# Fitting an antibody Fv to a clostridial SPOR domain-containing protein

An arginine stands out in this site on a SPOR domain-containing protein from Clostridia, offering a positive charge from a loop near the leucine-rich end of the chain. The binder was a 228-residue antibody Fv.

Target: MADNPSWKVIHMARSEKLAQSIMSALESEGFLVRLKQVYRTVSSEENYYEIMVPSAEATEAQQLLIEKNLLL

Starting design: VH: QVQLVQSGAEVKKPGSSVKVSCKASGYTFTDYWIHWVRQAPGQGLEWIGYIFPKYDIIEYNQNFKDKATITADESTNTAYMELSSLRSEDTAFYFCARGSRTLDYWGQGTTVTVSS VL: DIQLTQSPSSLSASVGDRVTMSCKSSQSLYDPYLKINDLAWYQQKPGKAPKLLIYWASNLESGVPSRFSGSGSGTDFTLTISSLQPEDIATYYCHQDLLQSTFGGGTKLEIK

Co-folded model of the target and the binder:
């Protein structure tokens, strides 16, 4: 029986391209990642993406983004 | 020691293009963002765009989306910015800078002068 | 876009003076995930590239003299020089990259 992990937002990316690149970088290091689009307007150009990982991995994942200079 | 060395000054006619280079040394080129910033004579700083070479993440200021093209060559540790359809208001100093949200090392700047 | 407004646009002071300058943002620069304010200060001397002084509002960059300090949060930020030196003649810019990168208009610092 699998638990539903608690997800924590570790970064809010300002574009889909950046969010996908951050997700790929984290996944290549073995993290589980979800993206959640945050709607500010009906236009996708003004929306953001929350980068989410399981809460137990959040500190390590955020540290990885800092070390890899991906926090744009 | 981290160093960004830019190509030399350019004098161009309206309607032409220019490609400015930014050669990096003293660090792992693909691990850092390269930003491009312009400064018209006697004026402030204006962000143009950036590239993250490892993942080829490229983003532009909306005002430069149809003006600037940013690339990088990992084999030569060099970032490039090409400006197209040059006009007199493109006359400025152009800087490359390394970093992420903060720009810790800057190139010496490249003067681009656009005149008929 | 996040607008940064610097004041004053120019400033004149004597060697040894305490100097302050302001950067105000059109919206909060607080990043709740990093728990930092995304505001940096740069010094630019005539004919030179900008040099990073302060990052994340209050962190002193390595090699920058301790007379420089940054403070503030949210929308209001201050750069302080505790005892002005002759080599501090420059224009100072604030910068944010929480959203699309923008710079303030600059504060030009002169020595009387």

Every structure here was predicted, and every verdict on binding was computed from those models rather than measured. Binder residues carry HC or LC for heavy or light chain, numbered sequentially along each; residues without a prefix are the target's.

At the start, that arginine, R14, formed a salt bridge with LC D97. The target's tail, N69 to L72, lay mainly against the heavy-chain loops, with HC W33 bridging L18 and L72. LC Y33 covered the strand from V9 to M12.

## Trial 1: HC S100N/LC L39V

Computed binding went up with HC S100N/LC L39V, and this became the working design. The serine in CDR-H3 had only grazed N69 and L72, whereas the longer asparagine rested against N69. HC F52 also reached N69, while HC Y32 drew away from it, HC I57 left L18 and LC L34 left Q62. Neither side chain at LC 39 held a steady target contact, so a closer fit around N69 seemed the likelier cause, though the edits were not separated.

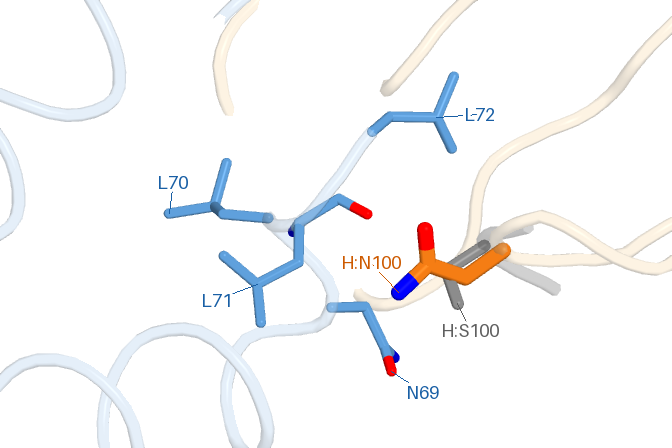
HC S100N beside target N69 to L72, with the old side chain gray, the new one orange and target residues blue. Only one of the repeated predictions is pictured each time, with dashes for its possible hydrogen bonds; the description keeps to bonds found in a majority of the models.

## Trial 2: HC Y50F/R101Q

HC Y50F/R101Q sent computed binding sharply down, leaving no reliable model of the complex. HC Y50 had lain against L72, and HC R101 had hydrogen-bonded to the L71 backbone despite sitting near the like charge of R14. Phenylalanine lacks the hydroxyl, and glutamine is shorter and neutral. Either change could have loosened the hold on the tail.

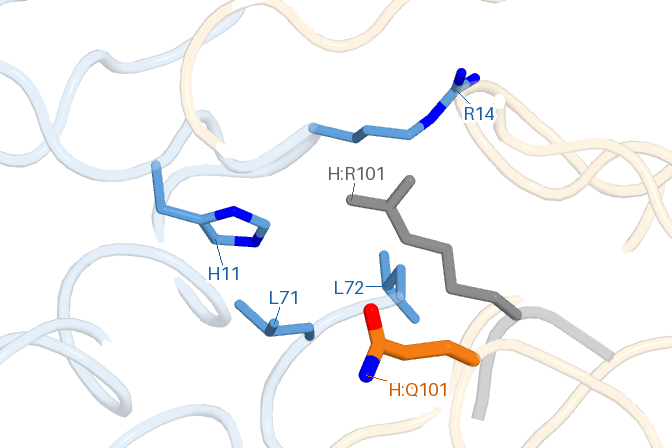
HC R101Q with target H11, R14, L71 and L72.

## Trial 3: HC Y50M/N100G

With HC Y50M/N100G, computed binding again went far down. Methionine still met L72, but glycine gave up the contact with N69 and merely brushed L72. A new salt bridge from HC E59 to R14, and relief of the close approach between HC R101 and R14, did not compensate. Trading a rigid ring and an amide for two flexible residues may have left the tail poorly supported.

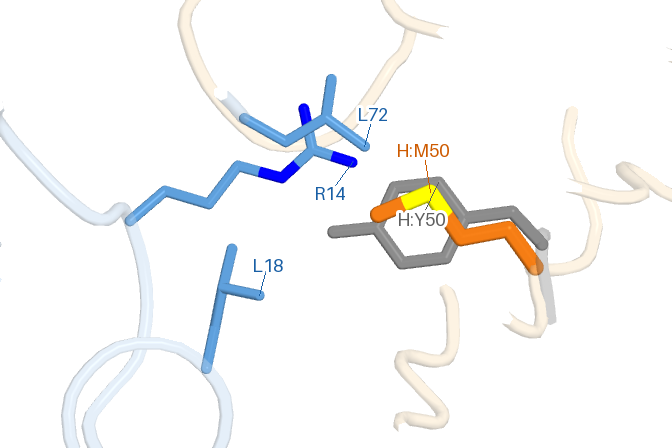
HC Y50M among target R14, L18 and L72.

## Trial 4: HC E59M/LC Y33S

The pair HC E59M/LC Y33S drove computed binding steeply down, and the Fv could not be placed with confidence. HC E59, in CDR-H2, had hydrogen-bonded to S15, a role methionine fills poorly. Serine in CDR-L1 was too small to span V9 to M12 as the tyrosine had. The two losses could not be weighed separately.

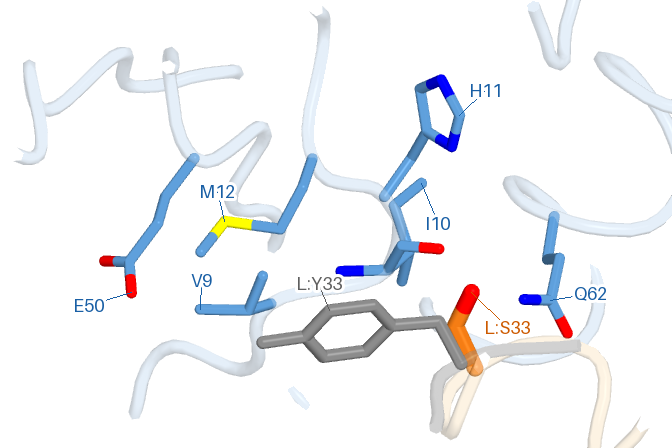
LC Y33S laid onto the earlier design's pose, with target V9 to M12, E50 and Q62.

## Trial 5: HC Y55L/LC Y33D

Computed binding went down heavily for HC Y55L/LC Y33D, again without a trustworthy pose. The edits removed one ring from L70 and another from the strand. Leucine at least remained hydrophobic, but aspartate brought a short, charged group to a largely nonpolar surface, plausibly the more costly exchange.

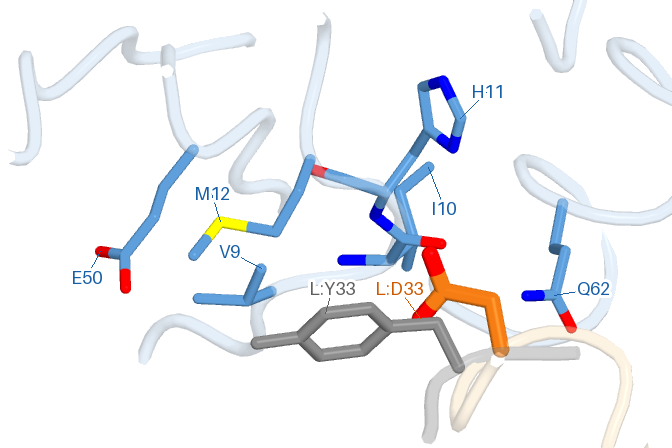
LC Y33D laid onto the earlier design's pose, with target V9 to M12, E50 and Q62.

## Trial 6: HC D31L/Y50W

HC D31L/Y50W brought a large drop in computed binding and an uncertain placement. HC D31 had bonded to N69 through its backbone, which leucine could in principle also do, so that contact offered no explanation. The bulkier tryptophan may have crowded L72, though this remained conjecture.

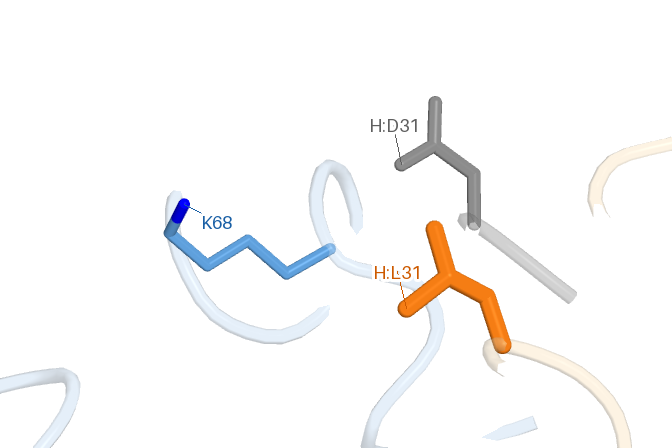
HC D31L near target K68.

## Trial 7: HC Y32F/LC L98I

Computed binding held about level after HC Y32F/LC L98I, and the edits were not kept. Phenylalanine in CDR-H1 settled closer to N69 than tyrosine had, but HC N100 lost its contact there. HC I57 moved from S21 to L18, and HC Y55 picked up S21. Isoleucine in CDR-L3 skimmed R14 just as leucine had. These conservative edits appeared only to redistribute the packing.

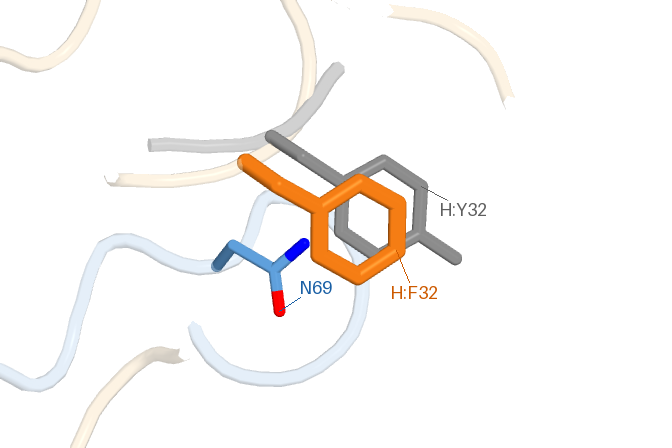
HC Y32F beside target N69.

## Trial 8: HC F52W/LC D97N

For HC F52W/LC D97N, computed binding went far down and no dependable complex emerged. HC F52 had fitted against N69 and L70, where a larger ring might not find room. Asparagine at LC 97 kept the shape of aspartate but removed the charge behind the R14 salt bridge. This trial alone could not tell which mattered.

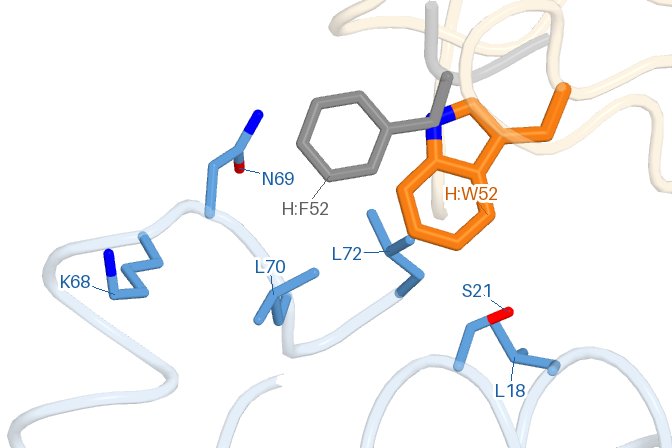
HC F52W with target L18, S21, K68, N69, L70 and L72.

## Trial 9: HC Y32D/LC D97N

HC Y32D/LC D97N took computed binding up, and both edits entered the working design. Where tyrosine had scarcely reached N69, aspartate hydrogen-bonded to it, and HC N100 also went from simple packing to hydrogen bonding with N69. LC N97 kept the backbone bond to R14 and replaced the salt bridge with a neutral hydrogen bond.

The polar network around N69 was a plausible source of the gain, although neither edit was tested alone. The salt bridge was evidently dispensable here, which pointed to HC F52W as the likelier trouble in trial 8.

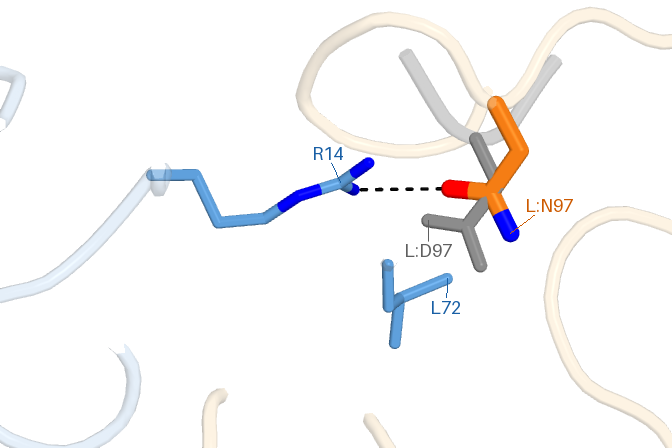
LC D97N with target R14 and L72.

## Trial 10: LC Y33M/N97Y

Computed binding went down a long way with LC Y33M/N97Y. Methionine lay along V9, I10 and M12, but the H11 contact and the backbone bond to Q62 disappeared. Tyrosine at LC 97 leaned on L72 instead of bonding to R14, and LC L99 lost its backbone bond to R14 too. The new hydrophobic contacts seemed a poor substitute for those hydrogen bonds.

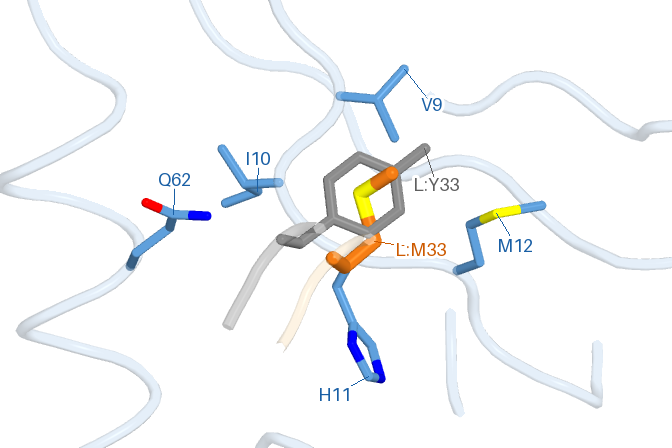
LC Y33M against target V9 to M12 and Q62.

## Trial 11: LC L34Y/L98E

LC L34Y/L98E pushed computed binding far down, with no credible pose. LC L34 had nestled against I66 and L71, a spot perhaps too tight for tyrosine. LC L98 had by now been bonding to R14 through its backbone. Glutamate might have been expected to suit a nearby arginine, but any such benefit failed to show in this pair.

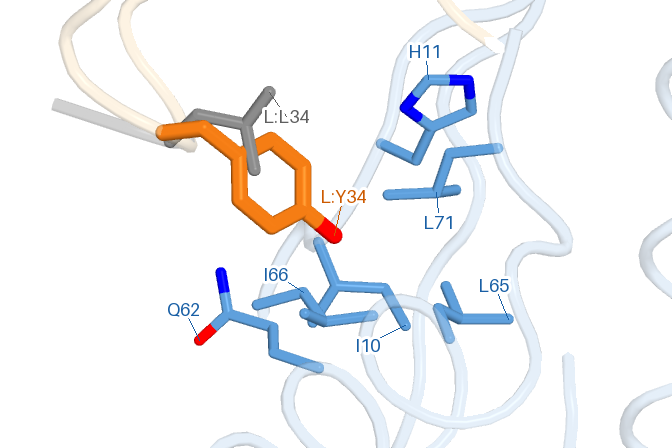
LC L34Y with target I10, H11, Q62, L65, I66 and L71.

## Trial 12: HC R101I/LC Q100E

A steep fall in computed binding followed HC R101I/LC Q100E. The arginine had bonded to the L71 backbone and lain against L72; isoleucine made only glancing contact with either. Glutamate at LC 100 stayed as marginal to R14 as glutamine had been. The Fv shifted, separating HC W33 from L18, HC I57 from K17 and LC L98 from its bond to R14. This suggested that HC R101 helped to set the orientation.

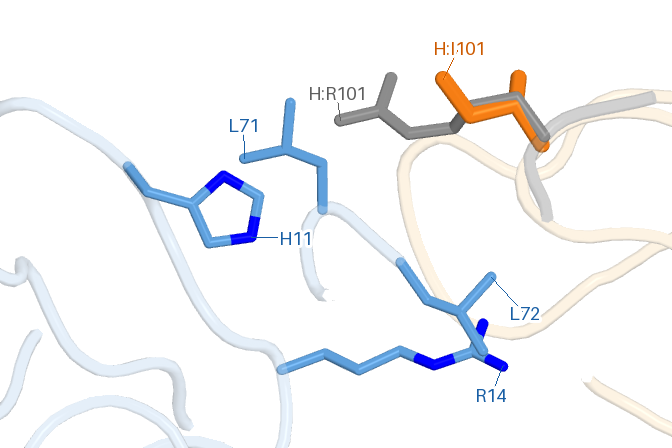
HC R101I with target H11, R14, L71 and L72.

## Trial 13: HC R101L/LC L99I

Computed binding also went sharply down for HC R101L/LC L99I. Leucine at HC 101 touched L71, but its side chain could not donate a hydrogen bond. Isoleucine at LC 99 lost both Y48 and the backbone bond to R14. Bonds from LC N97 to R14 and from HC N100 to the N69 backbone also went, and a new one between HC D56 and K17 did not make up the difference. Hydrophobicity alone seemed unable to replace the arginine's reach and polar tip.

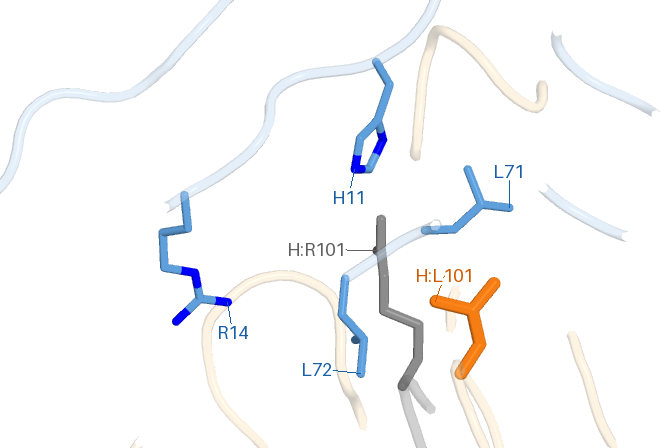
HC R101L with target H11, R14, L71 and L72.

## Trial 14: HC I57V/LC L34G

HC I57V/LC L34G left computed binding essentially unchanged, so the working design stood. Valine contacted L18 where isoleucine had met K17, and HC E59 gained packing against S15. Glycine surrendered I66 and L71 and only approached Q62. Unless the two edits offset each other, the leucine at LC 34 contributed less than its contacts implied.

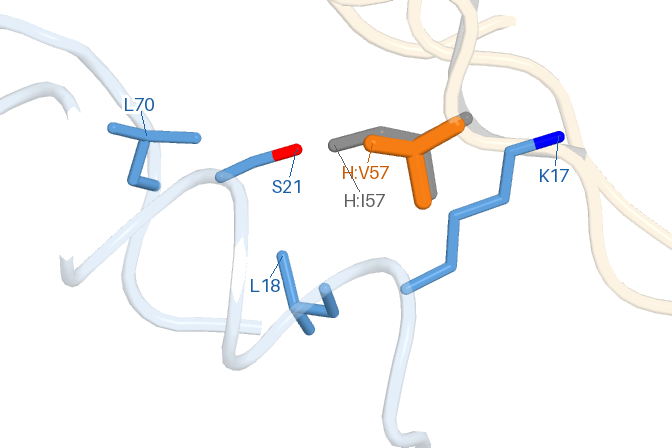
HC I57V with target K17, L18, S21 and L70.

## Trial 15: LC Y33S/L99F

With LC Y33S/L99F, computed binding went down, though less drastically than in the other losses. Both positions kept their backbone bonds, to Q62 and R14 respectively. However, serine no longer covered V9 to H11, phenylalanine missed Y48, and LC D1 came near the like charge of E45. Backbone bonding apparently needed side-chain packing alongside it.

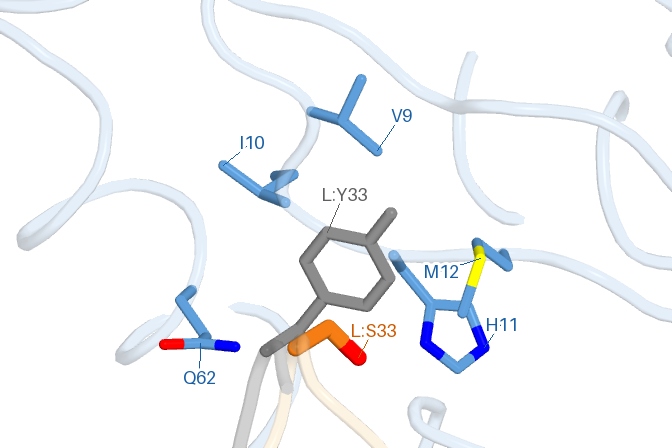
LC Y33S beside target V9 to M12 and Q62.

## What the target wants from a binder

The best design came from trial 9 and carried HC Y32D/S100N and LC L39V/D97N. Its computed binding was far above that of the start, with a confidently predicted interface.

Final design: VH: QVQLVQSGAEVKKPGSSVKVSCKASGYTFTDDWIHWVRQAPGQGLEWIGYIFPKYDIIEYNQNFKDKATITADESTNTAYMELSSLRSEDTAFYFCARGNRTLDYWGQGTTVTVSS VL: DIQLTQSPSSLSASVGDRVTMSCKSSQSLYDPYLKINDVAWYQQKPGKAPKLLIYWASNLESGVPSRFSGSGSGTDFTLTISSLQPEDIATYYCHQNLLQSTFGGGTKLEIK

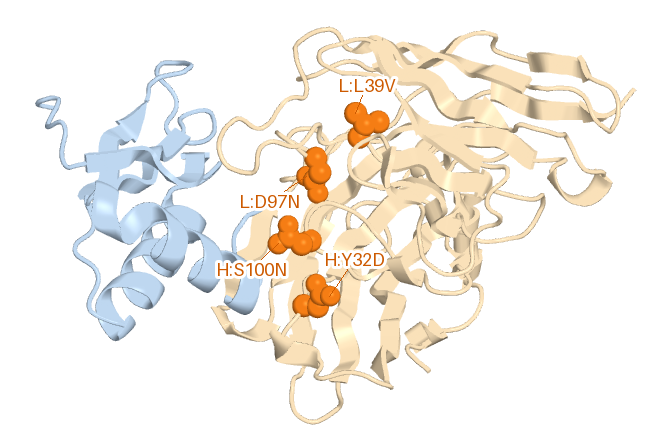
The whole final complex, with the target pale blue, the binder pale orange and side chains that differ from the start as orange spheres.

The predictions favor a close hold on the target's tail: short polar side chains at HC 32 and HC 100 to bond with N69, arginine at HC 101 to reach the L71 backbone, and aromatic rings at HC W33, Y50, F52 and Y55 against L70 and L72. At R14 they favor hydrogen bonds from LC 97 to 99, much of this through the backbone, with no need for a salt bridge. They also favor keeping tyrosine at LC 33 across the strand, leucine at LC 99 against Y48, and HC E59 bonded to S15.

HC 57 and LC 34 tolerated smaller residues together. The changes to avoid, going by the models, are replacing LC Y33, HC Y50 or HC R101, and adding bulk at HC 52, LC 34 or LC 97. Because every trial paired two edits, each of these preferences remains an inference.